Biochemist: Which surface of the target, glutathione S-transferase, does this 92-residue minibinder cover?

The target sequence is MFQQVPMVEIDGMKLVQTRAILNYIASKYNLYGKDIKERALMTLVILSFRIDMYAEGVFDLGEMIMHLPLCPPAEKDAKLAQIREKTTNRYLPAFEKVLKSHGQDYLVGNRLSRADVHLVELLYYVEEVDPSLLASFPLLKALKSRVSSLPTVKKFLQPGSQRKPLADEKTIEEARRVFKF

The starting binder is GESEISLKKLLRFMQGFGYGFALALLEDEDEDARIALIRRYAKRFFRIVLVPLFGYPSDAEITVDREDDDTIVVTFRTPKGTSRRIVDLDDN

Backbone model:
């Protein structure tokens, strides 16, 4: 996994490993195999945790990229190098492995979830940083194509839409004015 | 302090910080579903943008509440005080 899984606090304990979190929830609620309704609820809980975990991984990389306009100019090249390295050696390989492990079209439950939506938007921002970073990740490129083909996303991707590139210093200055800081 | 932000402006800024696809997919949903997503992600959006911009501690408490049918309020609580931003849901 990503080595930086979400921390969850349950019954006064902090649970930082996805497998341990899922097993603890199953044990606490005694959901294993009692009837079809209870098994369905258990499945939804597990899928929800996986969706949340993957979304947090997307946000980890995404926050690094979105903080670039706030980075002092002298540190920007080093920050970009860090982002490139983490993208190709940690985050994208982890997501590619998830897709490869089950062979399905989406990250969780063989259906579109918010984790896929956020991941694909991240992939567009990764390409804005450096188009070559996706070269070694065919399953992610296929996912990107699949989500990009959704009618509402396709419309949003057209020239002239409200879609914005990576935030820059101009965008940050506008945010300061709009939010009255 | 307290200020009012149009929903349209909030959504446009959120689109520039990694929420554009999620918000685009909500165009086919009703207003309540859109508000629920705005609340779900606004906390993270404001943390990414506002905490660094104002030099707030990284652990500043941010809450997003629906005050009434027409208003969302974002509250920042820091050791220096409390700031509120009001989003008018009827404003285009």
């Amino acid at each position: 996994m990503f080595q930086q899984v979400p921390m969850v606090e349950i019954d006064g304990m902090k649970l930082v490993q996805t497998r341990a979190i899922l097993n603890y929830i199953a044990s606490k609620y005694n959901l294993y195999g009692k009837d079809i309704k209870e098994r369905a609820l258990m499945t939804l809980v597990i899928l929800s945790f996986r969706i949340d975990m993957y979304a947090e991984g997307v946000f980890d990389l995404g926050e690094m990229i979105m903080h670039l306009p706030l980075c002092p100019p002298a540190e920007k090249d080093a920050k970009l190098a860090q982002i490139r390295e983490k993208t190709t050696n940690r985050y994208l390989p982890a997501f590619e492995k998830v897709l490869k492990s089950h062979g399905q079209d989406y990250l969780v439950g063989n259906r579109l979830s918010r984790a896929d939506v956020h991941l694909v938007e991240l992939l567009y921002y990764v390409e804005e940083v450096d188009p070559s970073l996706l070269a070694s990740f065919p399953l992610l490129k296929a996912l990107k194509s699949r989500v990009s083909s959704l009618p509402t996303v396709k419309k949003f991707l057209q020239p002239g839409s409200q879609r914005k590139p990576l935030a820059d210093e101009k965008t940050i200055e506008e945010a300061r004015r709009v939010f009255k800081f | 302090g307290e200020s009012e932000i149009s929903l349209k402006k909030l959504l446009r800024f959120m689109q520039g910080f990694g929420y554009g696809f999620a918000l685009a997919l909500l165009e086919d949903e009703d207003e309540d579903a859109r508000i629920a997503l705005i609340r779900r992600y606004a906390k993270r959006f404001f943390r990414i943008v506002l905490v660094p911009l104002f030099g707030y501690p990284s652990d500043a408490e941010i809450t997003v509440d629906r005050e009434d049918d027409d208003t969302i309020v974002v509250t920042f609580r820091t050791p220096k005080g409390t700031s509120r931003r009001i989003v008018d849901l009827d404003d285009n």

Structural biologist: It covers several helices bearing both hydrophobic and charged side chains, plus the target's C-terminal tail, including Phe179 and Phe181. Every structure and binding outcome here is computed from a model, not measured.

Biochemist: In the first step, does mutating the binder's Tyr19 to Lys and Glu27 to Lys damage the interface?

Structural biologist: Yes, binding is predicted to suffer, so the start remains the working design. Tyr19, in the binder's second helix, rests against target Phe59 and His118, whereas lysine only grazes target Phe59 and Glu121. Position 27 has no stable contact either way. Losing the ring is a plausible cause, but the two mutations are not separated.

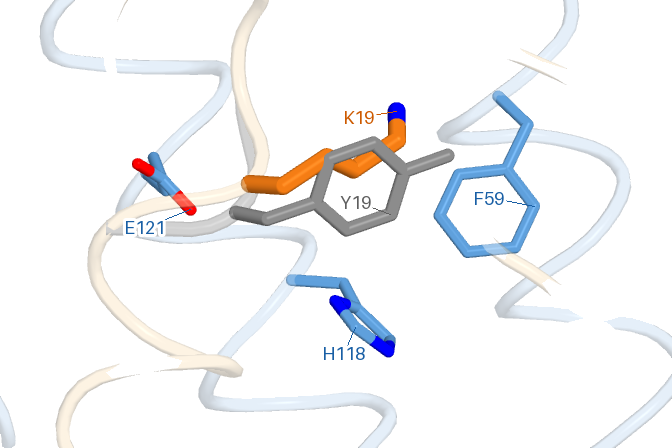
Binder Tyr19 to Lys, with the old side chain gray, the new one orange, and target Phe59, His118 and Glu121 blue. Throughout, dashed lines are the polar contacts of just the one model drawn; the text follows the consensus of the predictions, so the two can differ.

Biochemist: Do Phe21 to Asp and Pro52 to Leu leave the target bound more firmly?

Structural biologist: No, far less firmly in the prediction. Phe21, in the second helix, nestles among target Val120, Glu121, Tyr124, Val153, Phe156 and Leu157, while Pro52, in the third, meets target Leu70. The variant cannot be placed reliably, so its contacts are unknown. Burying a carboxylate in a greasy pocket beside a glutamate is probably costly, though Leu52 may share the blame.

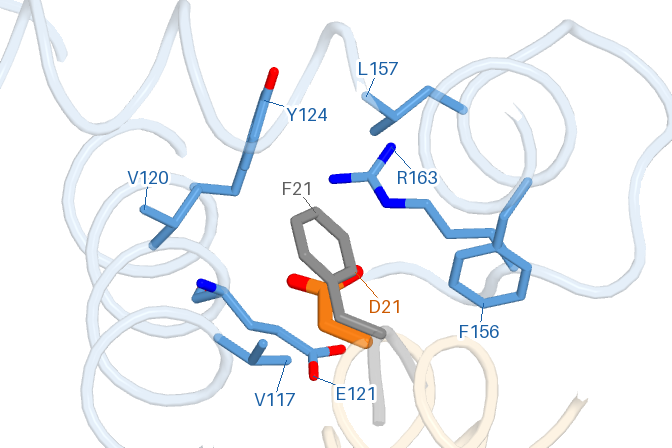
Binder Phe21 to Asp, overlaid on the earlier pose, with target residues including Val120, Glu121, Tyr124 and Phe156.

Biochemist: True or false: Leu50 to Phe changes binding very little.

Structural biologist: True, as modelled, and leucine stays. Either side chain reaches from the third helix to target Phe179 and Phe181, so the ring finds no new partner.

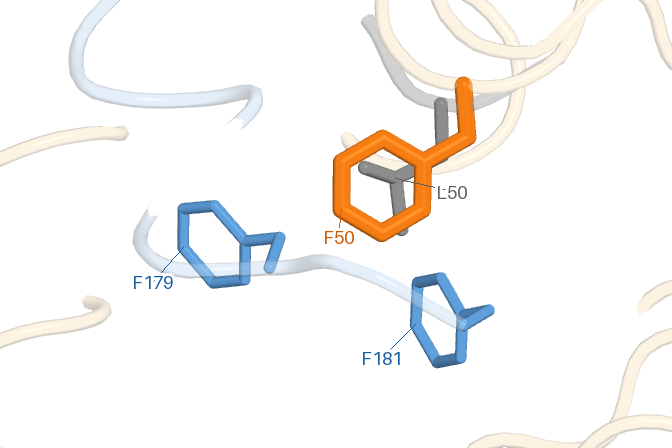
Binder Leu50 to Phe, with target Phe179 and Phe181.

Biochemist: Does Arg44 to Asn bring about stronger binding?

Structural biologist: No, predicted binding roughly matches the working design, which stays unchanged. Arg44, in the third helix, forms salt bridges with target Glu56 and Glu63 and leans on Phe59. Asparagine keeps only the Phe59 contact, suggesting that those bridges bring little net benefit.

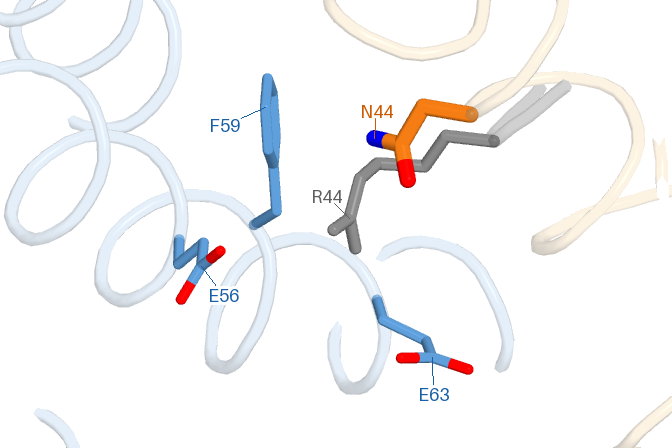
Binder Arg44 to Asn, with target Glu56, Phe59 and Glu63.

Biochemist: Does Arg44 to Asp favour binding or disfavour it?

Structural biologist: It favours binding in the prediction and joins the working design. Aspartate gives up the arginine's contacts and just brushes target Arg114. Elsewhere, the backbone of binder Gly18 gains hydrogen bonds to target His118 and Tyr125, while binder Gln15 loses its bond to Tyr125. Since neutral asparagine brings no gain, the negative charge may matter, perhaps through attraction to Arg114 and a resettling of the binder.

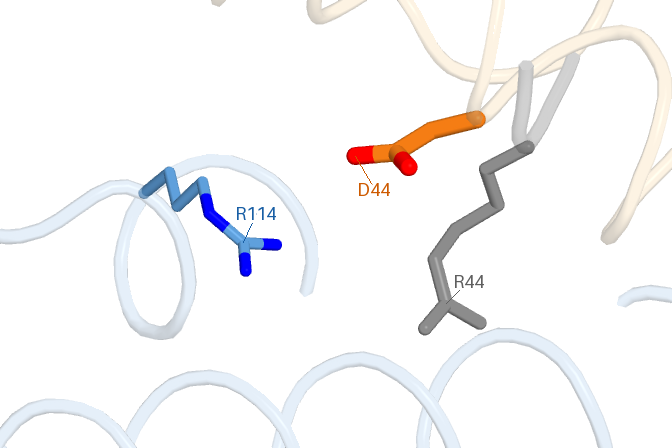
Binder Arg44 to Asp, with target Arg114 and the earlier binder overlaid on the variant's pose.

Biochemist: What does Leu10 to Arg do to the strength of the complex?

Structural biologist: It is predicted to weaken it greatly, so leucine stays. Leu10, in the first helix, lies against target Phe179, and with arginine no dependable arrangement emerges. A long, charged side chain presumably disrupts the hydrophobic seat for that ring.

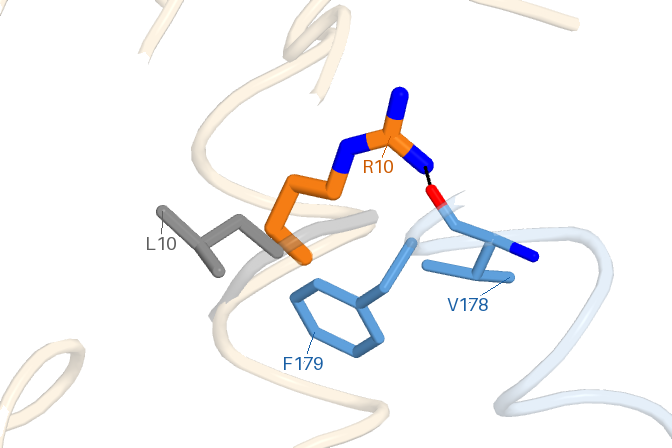
Binder Leu10 to Arg, with target Val178 and Phe179.

Biochemist: Do Arg40 to Glu and Leu53 to Phe together damage the interface?

Structural biologist: No, binding is expected to hold, though neither third-helix mutation is kept. Glutamate removes a positive charge near target Arg114 but finds no lasting partner. Phe53 retains the leucine's packing with target Met66 and His67 and adds Ile172, but loses a backbone hydrogen bond to His67. The effects could be small or could cancel.

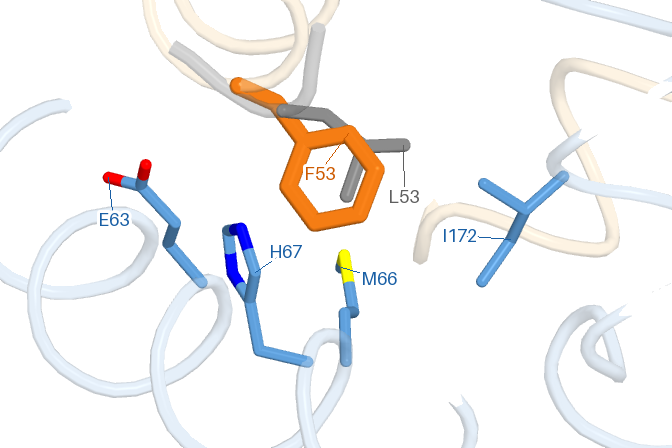
Binder Leu53 to Phe, with target Glu63, Met66, His67 and Ile172.

Biochemist: Is the target held more firmly with Phe13 to Trp?

Structural biologist: No, about as firmly in the model, so phenylalanine stays. Both rings reach from the first helix to target Glu174, Ala175, Val178 and Phe179. Binder Gly16 gains a backbone hydrogen bond with target Ala167, but binder Phe45 loses touch with target Phe179, which may be an even trade.

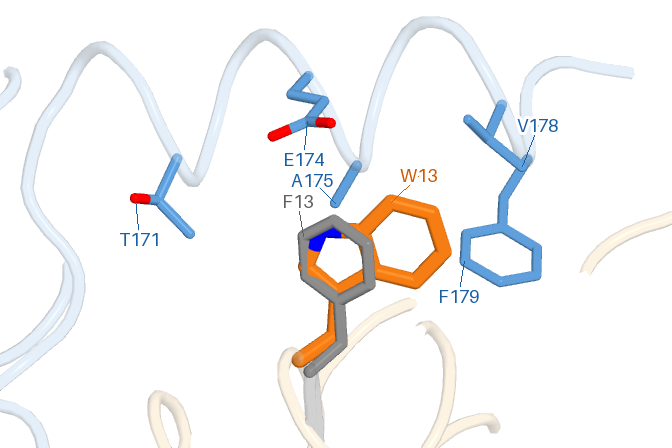
Binder Phe13 to Trp, with target Thr171, Glu174, Ala175, Val178 and Phe179.

Biochemist: True or false: Phe45 to Asn makes little difference to binding.

Structural biologist: False; predicted binding deteriorates, and the mutation is dropped. Phe45, in the third helix, touches target Phe179, while asparagine makes no persistent contact. Binder Leu10 also loses Phe179, suggesting that a small polar residue loosens the hydrophobic cluster around that ring.

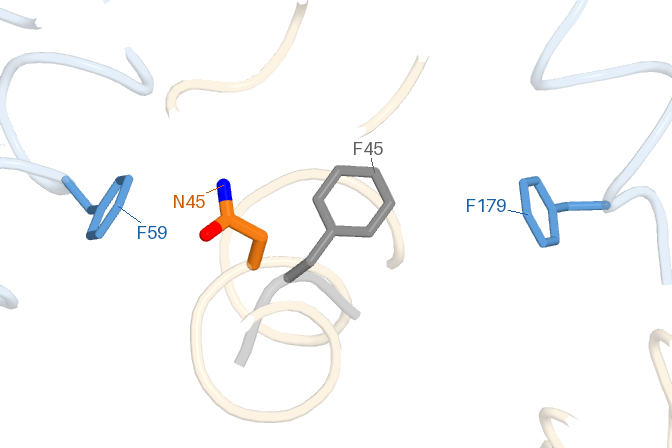
Binder Phe45 to Asn, with target Phe59 and Phe179.

Biochemist: Does Gln15 to Lys give stronger binding than the working design?

Structural biologist: No, computed binding is about level, and glutamine stays. Lysine preserves this first-helix position's contact with target Phe156 and adds a hydrogen bond to Gln162. Such a bond may do little more than replace one with water.

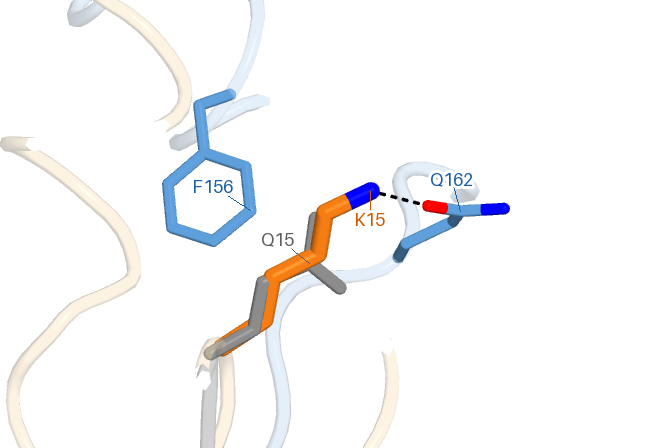
Binder Gln15 to Lys, with target Phe156 and Gln162.

Biochemist: Is Ile48 to His favourable or unfavourable?

Structural biologist: Favourable, by prediction, and it is carried forward alongside Asp44. Isoleucine, in the third helix, contacts only target Phe59. Histidine keeps that contact and hydrogen-bonds to target Glu56, so a polar ring seems to suit this mixed patch. Other changes may contribute: binder Gly16 and Asp28 gain hydrogen bonds to target Ala167 and Thr152 respectively, while binder Gly18 loses its bonds.

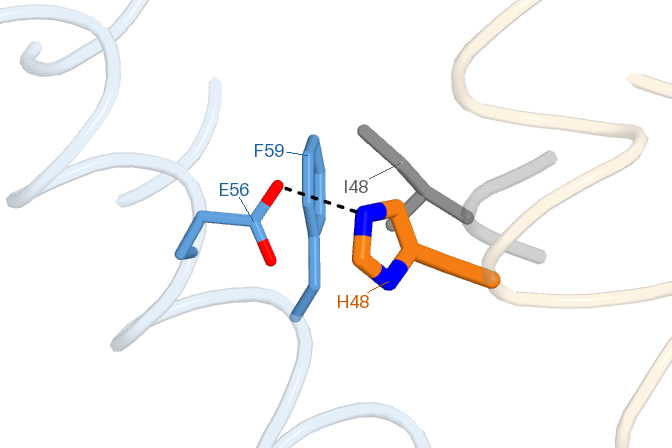
Binder Ile48 to His, with target Glu56 and Phe59.

Biochemist: What do Tyr19 to Phe and Arg85 to Tyr do to the complex?

Structural biologist: They are predicted to strengthen it, and both enter the working design. Without its hydroxyl, residue 19 touches target Phe59 as well as His118. In the binder's fourth strand, Tyr85 lies against target Phe179 and Phe181 as arginine does, but its hydrogen bonding moves from the backbone of target Val178 to that of Phe179 and Lys180. Both rings plausibly suit their aromatic neighbours, and this step cannot divide the credit.

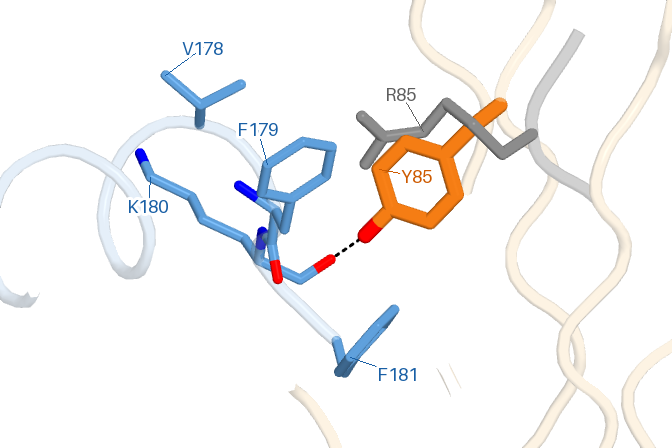
Binder Arg85 to Tyr, with target Val178, Phe179, Lys180 and Phe181.

Biochemist: Does combining Arg12 to Leu with Phe46 to Val harm the interface?

Structural biologist: Yes, modelled binding suffers, and neither is kept. Leu12, in the first helix, removes a like charge near target Lys164 but only skims Gln162. Phe46, in the third helix, contacts target Phe179 and Phe181, and valine holds neither. That lost packing may outweigh any relief of repulsion, though neither mutation appears alone.

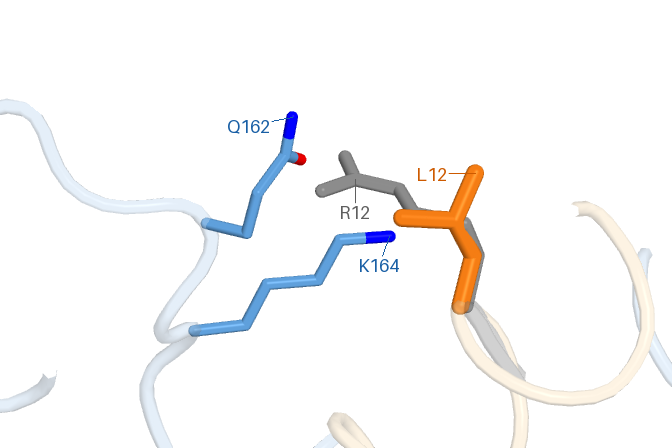
Binder Arg12 to Leu, with target Gln162 and Lys164.

Biochemist: Does Phe21 to Ile leave the target more firmly bound?

Structural biologist: No, just about as firmly by prediction, so phenylalanine remains. Isoleucine occupies much the same target pocket, trading Leu157 for Val117 and keeping the backbone hydrogen bond to Glu121. Taken with the earlier step containing Asp21, this suggests that the pocket needs hydrophobic bulk more than a ring.

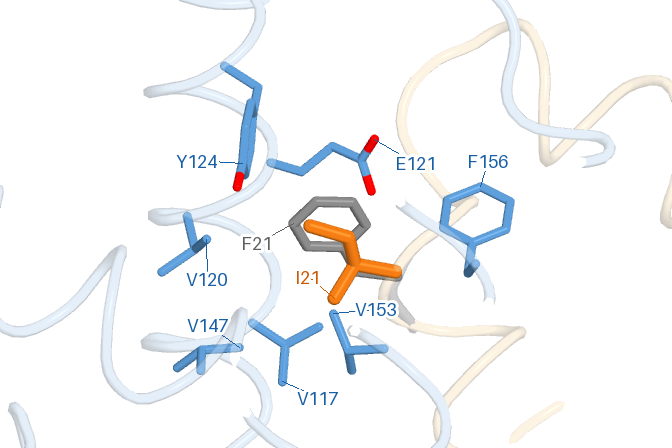
Binder Phe21 to Ile, with target residues including Val117, Val120, Glu121, Tyr124 and Phe156.

Biochemist: True or false: Ser3 to Gln hardly alters binding.

Structural biologist: True, according to the model, and serine stays. Ser3, in the first strand, has no regular partner, while glutamine hydrogen-bonds to the backbone of target Lys180. Ordering a flexible side chain may cost what the bond earns.

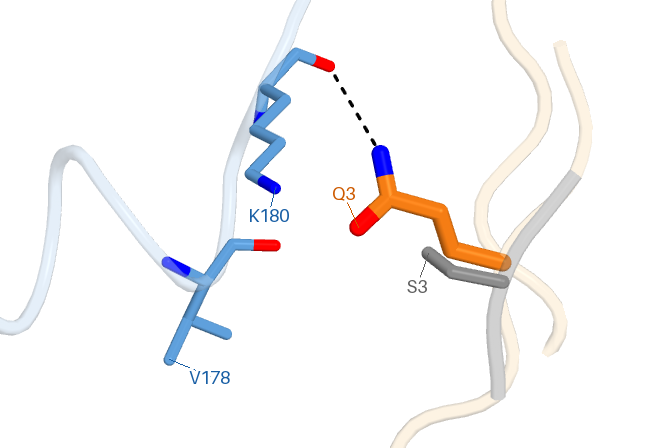
Binder Ser3 to Gln, with target Val178 and Lys180.

Biochemist: Does Val51 to Ala produce stronger binding?

Structural biologist: No, it is predicted to roughly match the working design and is not adopted. Neither side chain engages the target consistently from this third-helix position. Binder Phe54 gains contact with target Phe181, while binder Tyr85 loses that contact and its bond to target Lys180, with no evident net effect.

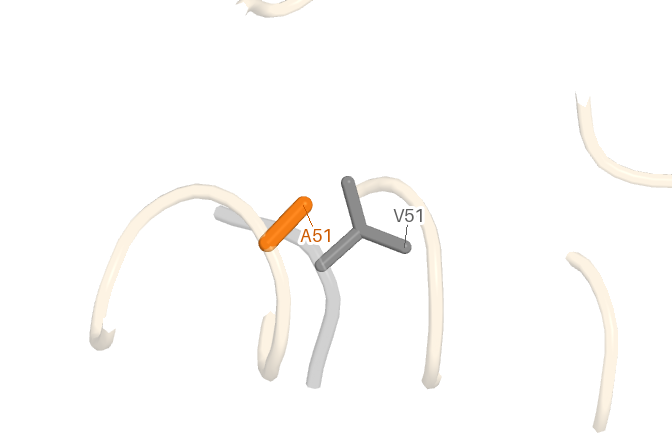
Binder Val51 to Ala, with no target residue near enough to draw.

Biochemist: Which design comes out best overall?

Structural biologist: The one carrying Tyr19 to Phe, Arg44 to Asp, Ile48 to His and Arg85 to Tyr. It is predicted to bind far better than the start, and its interface is modelled with confidence.

Its sequence is GESEISLKKLLRFMQGFGFGFALALLEDEDEDARIALIRRYAKDFFRHVLVPLFGYPSDAEITVDREDDDTIVVTFRTPKGTSRYIVDLDDN

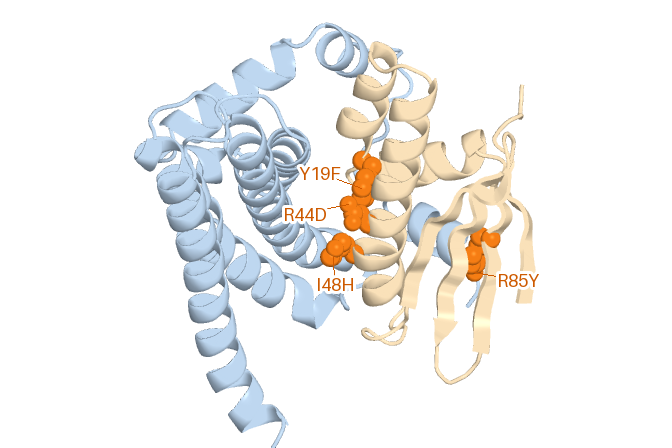
The whole final complex, with the target pale blue, the binder pale orange, and side chains that differ from the start as orange spheres.

Biochemist: So what does this target want from a binder?

Structural biologist: The predictions favour two hydrophobic anchors. Binder Leu10, Phe13, Phe45, Phe46, Leu50 and Tyr85 surround the target's tail at Phe179 and Phe181, with the tyrosine also bonding to its backbone. Binder position 21 fills the pocket around target Val120, Tyr124 and Phe156 with either phenylalanine or isoleucine.

Around target Phe59, they favour a binder with aspartate at 44, histidine at 48 reaching target Glu56, and phenylalanine at 19, though that last appears only together with Tyr85. They argue against charged or smaller side chains at the hydrophobic positions, most directly at binder 10 and 45. Enlarging side chains that already make contact, or adding hydrogen bonds from binder positions 3 and 15, brings no predicted gain.